The target is streptomycin 6-kinase from Deinococcus.

Target sequence: MTDTDGVTVPAAVQTYAASLGAFGHDWLAALPDTVARVCQDWGLRREAAISGGSRSYVCRVTTPNGGAAVLKVALPEPVFGMQLATLLAARGRGYVQVYAHDAARGALLMEALGPPLPEDSADVHAALDVTARTLRRAWAVPADTLGSAPGQAEHKAAGLTALIHECRPFAPQGEFDAVIEWALRCAAARLDARDPARQVVVHGDAHTGNLLPVPAPRPGAETGYVFVDPEGFRCEPEYDLGVAARGWNGRLQSSTDPHSDLRGWCDRLARATGTDADAVWQWAYVERVTTGLYLARHGLPGLARPFLTMARTLLDG

Starting minibinder sequence: MKTKEELRELLREFGKPDTEENVKRWANLEKAVVEELGISLDSLLTKAVINGSPPEDTFLAYKNR

Folding the sequences together gives this model.
């Protein structure tokens, strides 16, 4: 991690920026000045830096009124543009509130939030209810808010199908063929069922790690929680619910009846949102299998295997 | 909580030396992840891989949101 003028840039951000050639190099070189200028323009005092993954500098700040906020300065790529457009169109409904932004600088000033629910001690049903109710607010983002990003698949199910085929050679030979074939059938079913009139702007990664408590009651956060870090793309709402259900993998792996538990979670999410429980289940299955295959492709069989073996267990039930 | 041998195996998969020092570092990381985020080390490591970020940076990103 490199500390430049009090701006500590994580190694992952440096590596990712370097992979973008001159664009990334110039952004990285300018980053301390960009942060300083944004803070000056918005009257911010920087506190502790925090990691924003590989594509952004994130820090806690104090606003002119003495309040807490989070400053994000990201590479101004199309994926940042999709996230920003989603958050702005949401106007705090189901999502973190944006206090200020500067798309040219990749800068975003956001509401400061609390830590995510502790999955090991949470009441799963209560957490699913909060997730569903918060997603209903988040889906208020108008479907025409977003265009397509370059290189993005026409439909999420087609993209996941391609990803499965790309990653399949890295799975243990033959061991998970039935799992993979069923995931492909689920993805095909979701593609065949596509209906433009039902599409919303989904979060795209709606697990509890992205569902954070607001510090004080406010419009758009009536559940007490909001989402952060949307991918932001058009899909049927059941996709978000499938990701949410898959997000409870640890609880599912410790369950004495995982088929019944996952079915019950999907039914609960669907009932709370007026959606199709079978579609929710199919998305949860596809997401579980693709996560496992992706980890296998990255040479991480210890992480991959629990996803794939659970997917096999779910077929047998 | 993972055993020392389970941590050594994960370190090797991540291309890191499975030294006693690194095992202790990852055991401490696991403890912090469980205590402060309420998730497993496997969950954090999966997020780290998907996000393309080191595990420690991923932990801090989730902790300090």
């Amino acid at each position: 991690m490199t500390d430049t003028d009090g701006v500590t840039v994580p190694a992952a951000v440096q590596t990712y920026a370097a992979s973008l050639g001159a664009f990334g190099h110039d952004w990285l070189a300018a980053l301390p000045d960009t942060v300083a200028r944004v803070c000056q323009d918005w009257g911010l005092r920087r506190e502790a830096a925090i990691s924003g993954g590989s594509r952004s500098y994130v820090c806690r700040v104090t606003t002119p009124n003495g309040g807490a906020a989070v400053l994000k300065v990201a590479l101004p790529e199309p994926v940042f543009g999709m996230q920003l457009a989603t958050l702005l169109a949401a106007r705090g409904r189901g999502y973190v509130q944006v206090y200020a932004h500067d798309a040219a600088r990749g800068a975003l000033l956001m509401e400061a939030l609390g830590p995510p629910l502790p999955e090991d001690s949470a009441d799963v049903h209560a957490a699913l209810d909060v997730t569903a109710r918060t997603l209903r607010r988040a889906w208020a983002v108008p479907a025409d808010t977003l265009g397509s990003a370059p290189g993005q698949a026409e439909h999420k199910a087609a993209g996941l199908t391609a990803l499965i085929h790309e990653c399949r050679p890295f799975a243990p030979q033959g061991e998970f063929d039935a799992v993979i074939e069923w995931a492909l059938r689920c993805a095909a079913a979701r593609l065949d069922a596509r209906d433009p009139a039902r599409q919303v702007v989904v979060h795209g990664d709606a697990h509890t790690g992205n569902l954070l408590p607001v510090p004080a009651p406010r419009p758009g956060a009536e559940t007490g929680y909001v989402f952060v870090d949307p991918e932001g793309f058009r899909c049927e709402p059941e996709y978000d619910l499938g990701v949410a259900a898959r997000g409870w993998n640890g609880r599912l792996q410790s369950s004495t009846d995982p088929h019944s538990d996952l079915r019950g979670w999907c039914d609960r999410l669907a009932r709370a949102t007026g959606t199709d429980a079978d579609a929710v289940w199919q998305w949860a299955y596809v997401e579980r299998v693709t996560t496992g295959l992706y980890l296998a492709r990255h040479g991480l069989p210890g992480l991959a295997r629990p996803f794939l073996t659970m997917a096999r267990t779910l077929l047998d039930g | 909580m993972k055993t020392k041998e389970e941590l050594r195996e994960l370190l090797r998969e991540f291309g890191k030396p499975d030294t006693e020092e690194n095992v202790k570092r990852w055991a401490n990381l696991e403890k912090a992840v469980v205590e402060e985020l309420g998730i497993s080390l496997d969950s954090l490591l999966t997020k780290a891989v998907i996000n393309g970020s080191p595990p420690e940076d991923t932990f801090l990103a989730y902790k300090n949101r």

All structures and binding effects described here are computed, not measured.

## Mutant 1

Good or bad for binding: L37M?

Prediction: Bad, so the starting design remains the current lead. Binder Leu37, in helix 2, grazes target Leu117, Pro118 and Glu119; methionine grazes only the first two. Such faint contacts hardly explain the loss.

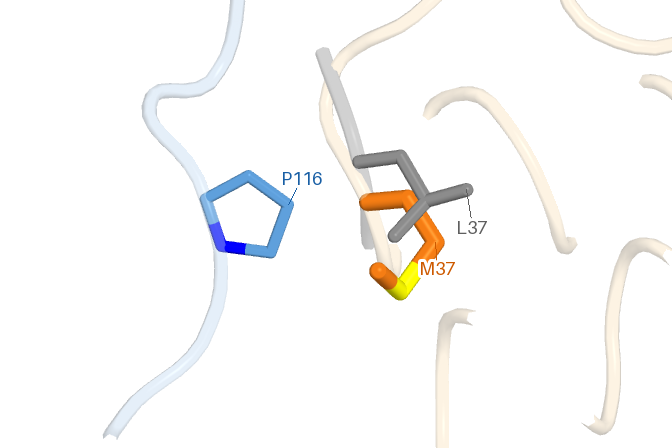
L37M near target Pro116, with the old side chain gray, the new one orange and target residues blue. Dashes in these pictures mark polar contacts in a single prediction; the discussion ignores those that don't recur across predictions.

## Mutant 2

Does L37V+Y62R help or harm binding?

Prediction: It harms binding badly, leaving no reliable pose. Binder Tyr62, in helix 4, rests against target His207 and Gly209 in the current lead. Losing its ring may be costly, though the shorter valine could contribute.

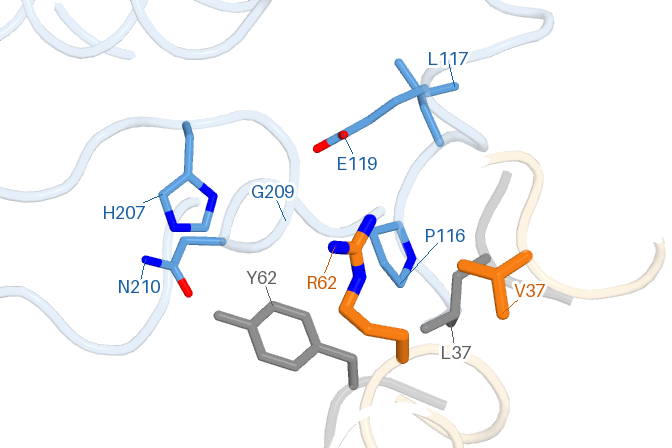
L37V+Y62R with target Pro116, Leu117, Glu119, His207 and Gly209.

## Mutant 3

Does D57S+Y62S strengthen the binder's hold?

Prediction: No, binding gets much weaker, and the binder cannot be placed confidently. In the current lead, Asp57 hydrogen-bonds to target Ser51 through its backbone, which serine could also do. Suspicion therefore falls again on losing Tyr62, although neither change is isolated.

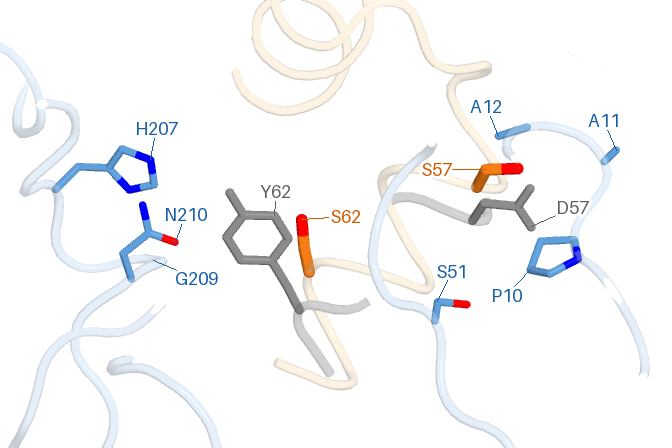
D57S+Y62S with target Ala12, Ser51, His207 and Gly209.

## Mutant 4

Is I39M+V49F good or bad for binding?

Prediction: Very good; this becomes the current lead. In binder helix 3, Val49 meets target Leu295, His298 and Leu300, whereas Phe49 trades Leu295 for Tyr294. The larger ring plausibly suits this aromatic, nonpolar patch. In the binder's loop, Met39 gives up isoleucine's contact with target Glu119 and just brushes Gly247 and Gly250. Either change, or both, may supply the gain.

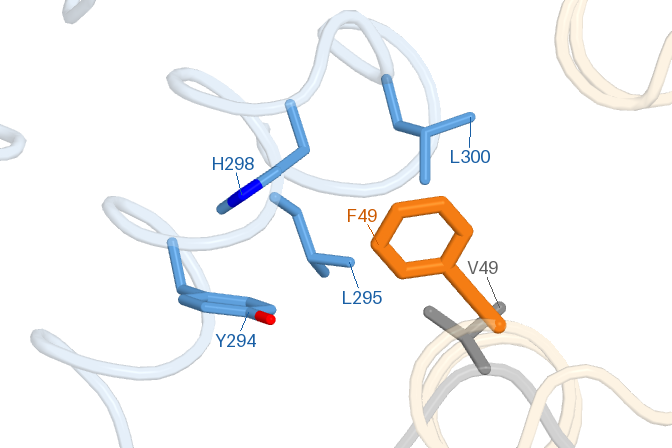
V49F with target Tyr294, Leu295, His298 and Leu300.

## Mutant 5

Does G52N+N64W help or harm?

Prediction: It harms binding greatly. Binder Gly52 and its replacement both skim target Ala12, the asparagine also grazing Thr15. Binder Asn64 grazes target Arg60, and tryptophan adds only a faint touch on target Ile50, so the bulk seems to buy little. Binder Lys47 also stops packing against target His207.

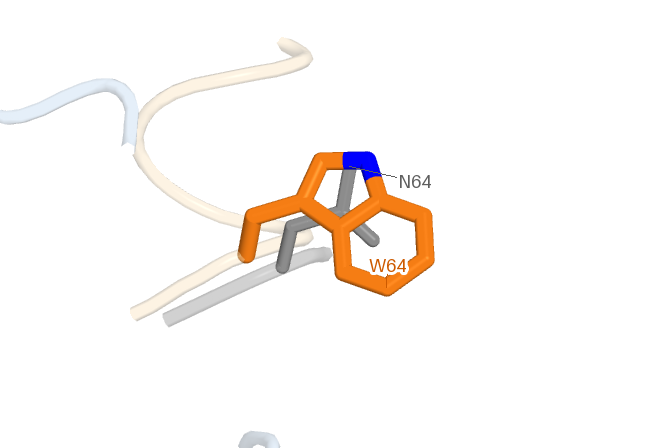
N64W, with no target residue close enough to draw.

## Mutant 6

Does F14L+S40A tighten binding?

Prediction: No, it weakens sharply, with no dependable pose. In the current lead, Phe14 of helix 1 lies against target Leu300 and Leu303, and loop residue Ser40 hydrogen-bonds to target Asn249. Leucine offers less nonpolar surface and alanine lacks the hydroxyl; either could matter.

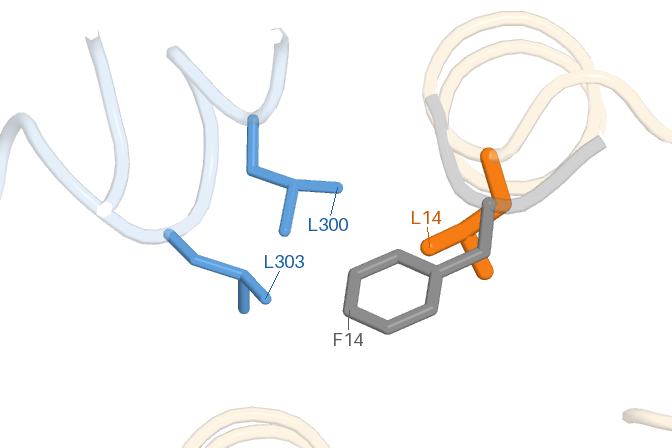
F14L with target Leu300 and Leu303.

## Mutant 7

Good or bad for binding: F14M+K47E?

Prediction: Very bad, and the pose becomes uncertain. The current lead's Lys47, in helix 3, forms a salt bridge with target Asp205 and leans on His207, albeit near positively charged Arg246. Glutamate probably repels Asp205, but Phe14's ring also disappears from the target's leucines, so blame may be shared.

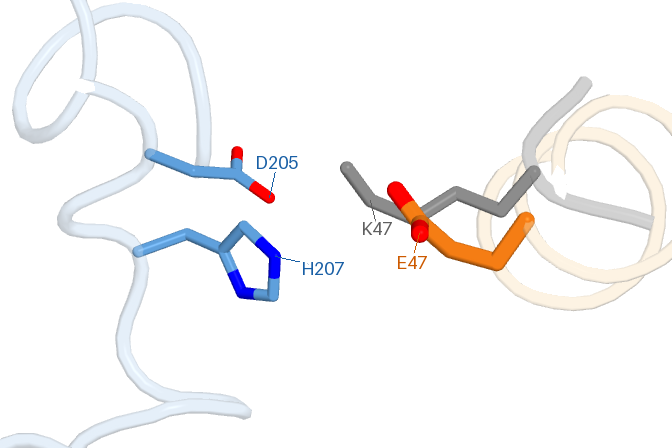
K47E with target Asp205 and His207.

## Mutant 8

Does I50F help or harm binding?

Prediction: It harms. Both side chains reach target Tyr294 from binder helix 3, but the pose shifts. Binder Gly38 gains backbone hydrogen bonds with target Glu119 and Asp120, while binder Ser40 and Asp42 lose bonds to target Asn249 and Gln253. The ring may be hard to accommodate.

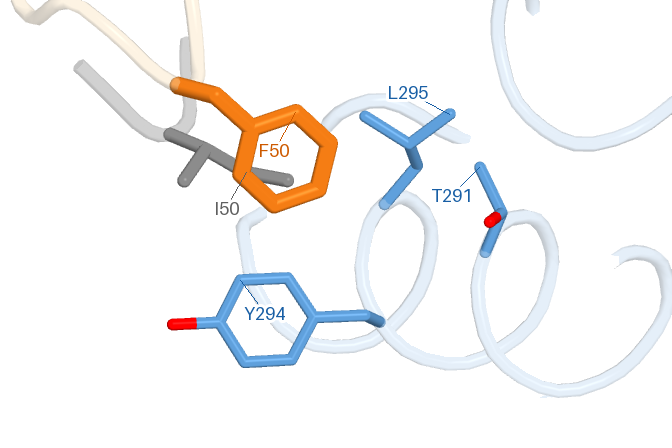
I50F with target Thr291, Tyr294 and Leu295.

## Mutant 9

Does L10M+E13R strengthen the binder's grip?

Prediction: No, the grip is far weaker, and no convincing pose emerges. In the current lead's helix 1, Leu10 contacts target Gly302 and Leu303, while Glu13 lies along target Leu300 to Gly302 and hydrogen-bonds to the backbone of Gly302 and Leu303. Exposed backbone NH groups at a helix start suit a carboxylate, so arginine is probably a mismatch, though methionine may contribute.

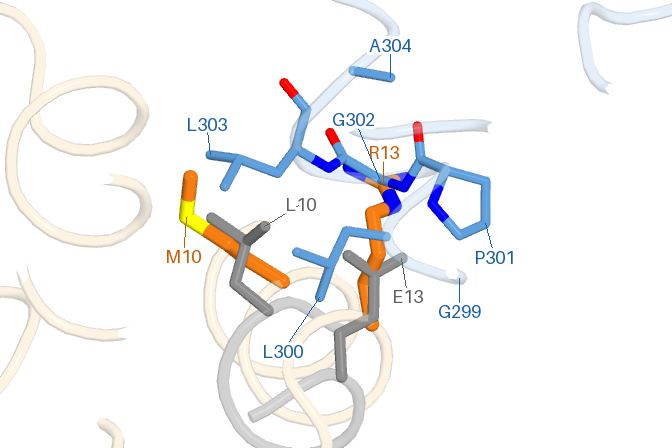
L10M+E13R laid onto the earlier design's pose, with target Gly299 through Ala304.

## Mutant 10

Is S40D good or bad for binding?

Prediction: Good, and it joins the current lead. Binder Ser40 touches and hydrogen-bonds to target Asn249; Asp40 bonds to the backbone of both Asn249 and Gly250. These begin a helical stretch, where a negative charge is probably welcome. Binder Met39 also settles against target His207, though some contacts elsewhere lapse.

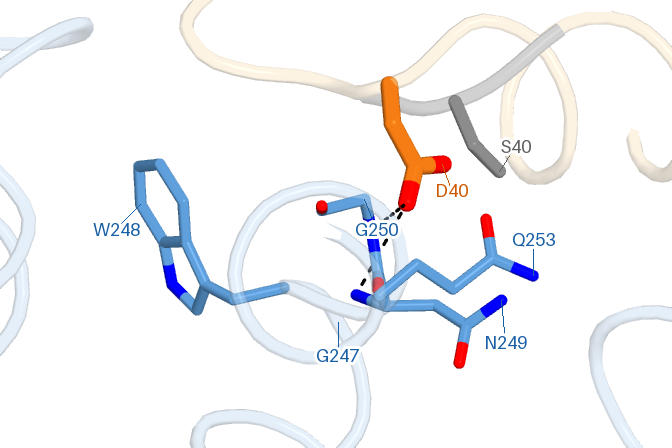
S40D with target Gly247, Trp248, Asn249, Gly250 and Gln253.

## Mutant 11

Does E13F+D40I help or harm?

Prediction: It harms binding severely, leaving no trustworthy pose. Binder Glu13 and Asp40 both hydrogen-bond to target backbone in the current lead. Nonpolar side chains cannot, which likely explains the loss without showing which change matters more.

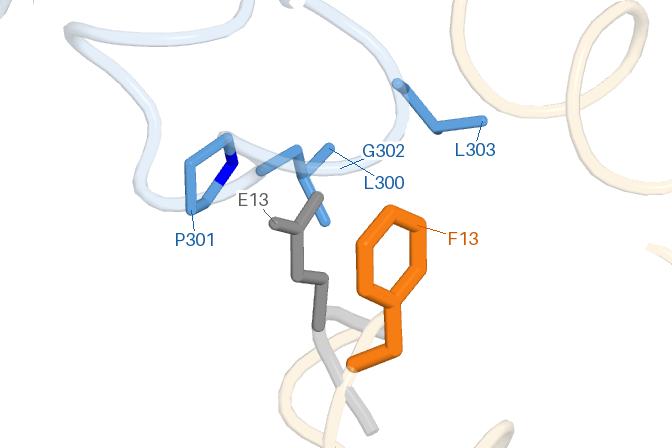
E13F with target Leu300 through Leu303.

## Mutant 12

Does E13L+F49I strengthen binding?

Prediction: No, binding falls steeply and the binder's placement is unresolved. Leucine cannot reproduce Glu13's bonds to target Gly302 and Leu303, and isoleucine lacks the ring that Phe49 sets against target His298 and Leu300. Both losses may count.

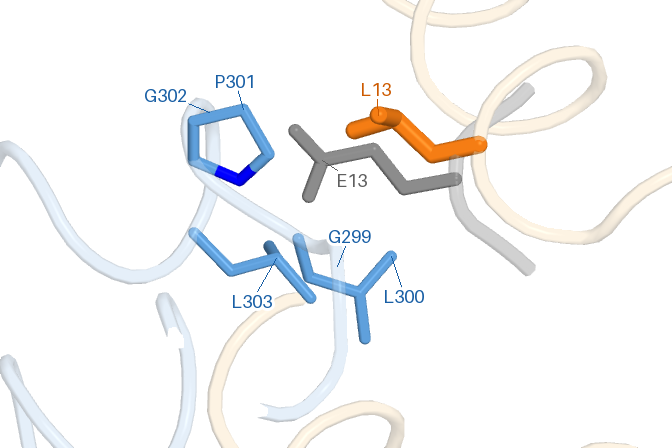
E13L with target Gly299 through Leu303.

## Mutant 13

Good or bad for binding: I50F, now alongside binder Asp40?

Prediction: Bad again. Binder Ile50 only grazes target Tyr294 here, whereas Phe50 packs against it, and binder Phe49 gains contact with target Tyr294 and Leu295. These added contacts do not explain the decline.

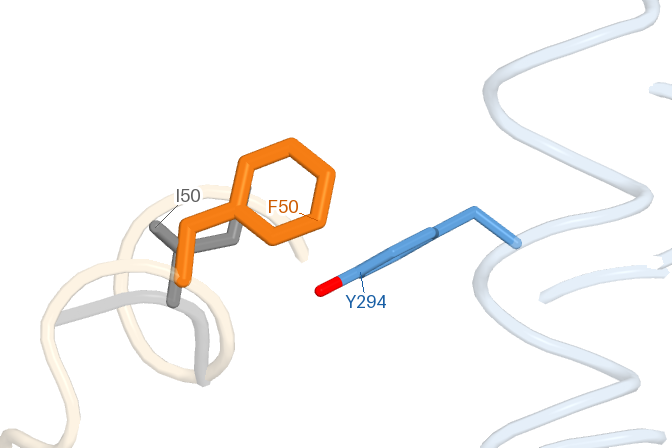
I50F with target Tyr294.

## Mutant 14

Does K2R+K47F help or harm binding?

Prediction: It does great harm. Near the binder's N-terminus, Lys2 skims target Pro306, while Arg2 hydrogen-bonds to the backbone of target Gly302. Binder Phe47 keeps lysine's contact with target His207 but loses the salt bridge to Asp205. That loss is the likelier cause, consistent with mutant 7, but is not isolated.

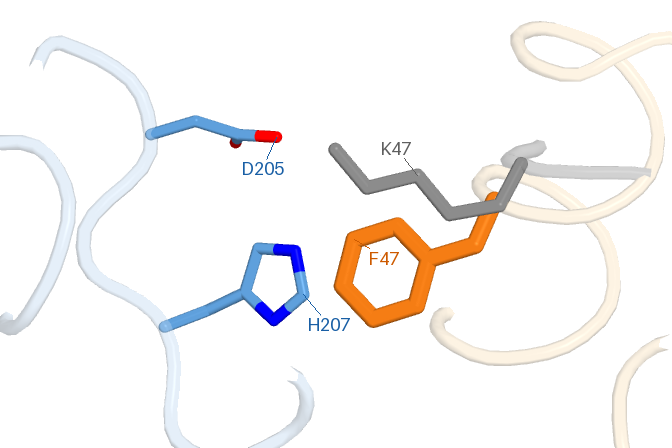
K47F with target Asp205 and His207.

## Mutant 15

Does M39S give the binder a firmer hold?

Prediction: No, a much weaker one. Binder Met39 rests on target His207, whereas serine makes no lasting contact. The pose shifts, and binder Gly38 loses its backbone hydrogen bond to target Thr208. Methionine's long nonpolar reach may steady this loop.

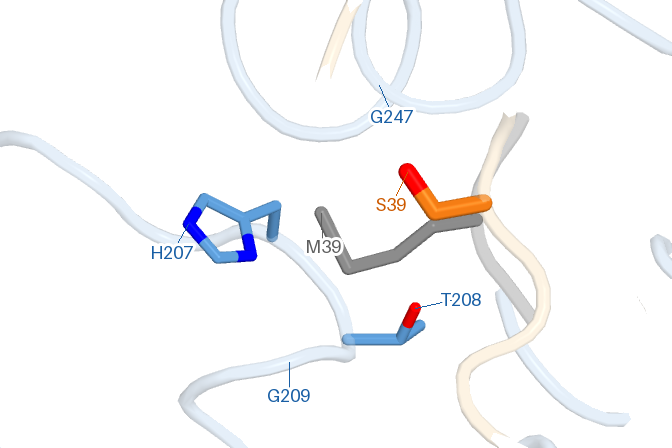
M39S with target His207, Thr208, Gly209 and Gly247.

## Mutant 16

Is L10Y good or bad for binding?

Prediction: Good, and the change is carried forward. Binder Leu10 packs against only target Leu303 at this stage; tyrosine covers Gly302 too, perhaps because a flat ring fits well over glycine's exposed backbone. Binder Phe14 and Phe49 regain target Leu300 and Tyr294, respectively, although binder Gly38 loses its bond to target Thr208.

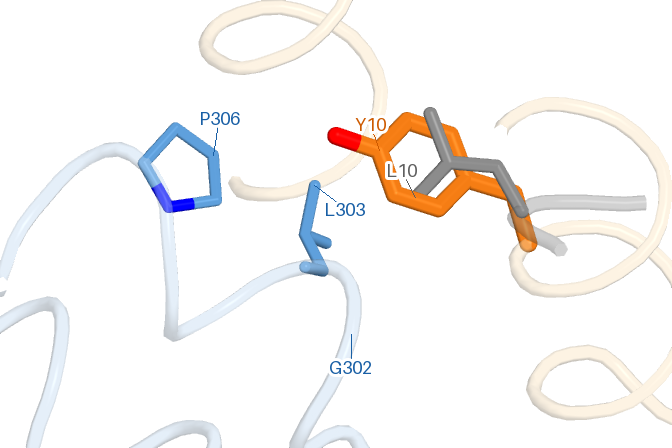
L10Y with target Gly302, Leu303 and Pro306.

## Mutant 17

Does N64W alone help or harm?

Prediction: It harms binding greatly. Binder Asn64, in helix 4, makes a backbone hydrogen bond to target Arg60. Tryptophan loses it and merely brushes target Ile50, Ser51 and Arg60, perhaps because its bulk displaces the helix end. This change could also account for mutant 5.

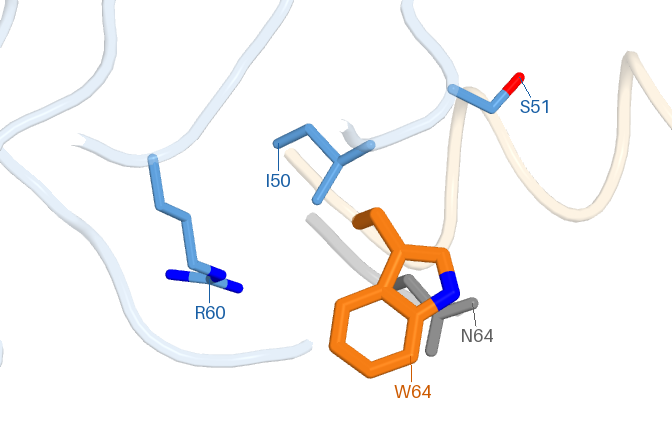
N64W with target Ile50, Ser51 and Arg60.

## What the target wants

The best design carries L10Y+I39M+S40D+V49F and is predicted to bind far better than the start, with a confidently modelled interface.

Final sequence: MKTKEELREYLREFGKPDTEENVKRWANLEKAVVEELGMDLDSLLTKAFINGSPPEDTFLAYKNR

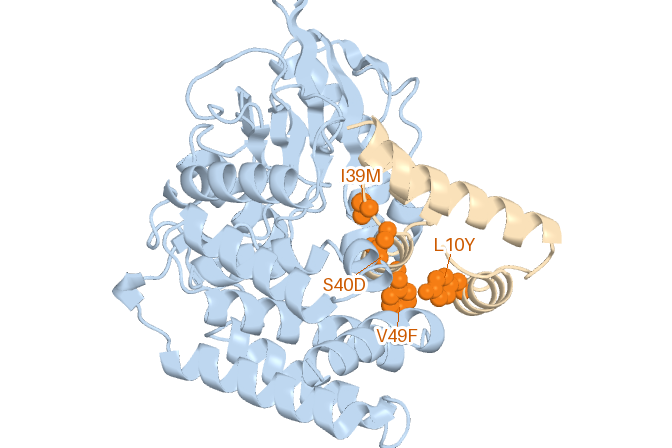
The final complex, with the target pale blue, the binder pale orange and changed side chains as orange spheres.

The predictions favor aromatic binder residues along the target surface from Tyr294 to Leu303: Tyr10, Phe14 and Phe49. They also favor carboxylates at binder positions 13 and 40, facing target backbone at Gly302 and Leu303 and around Gly250, plus a long nonpolar side chain at 39. Binder Lys47 beside target Asp205, and binder Tyr62 against target His207 and Gly209, appear worth keeping. Single changes support the choices at 10, 39 and 40; the others are inferred from paired changes.

The predictions disfavor phenylalanine at binder position 50, tryptophan at 64, serine at 39, and combinations that remove or reverse the charges at 13, 40 or 47.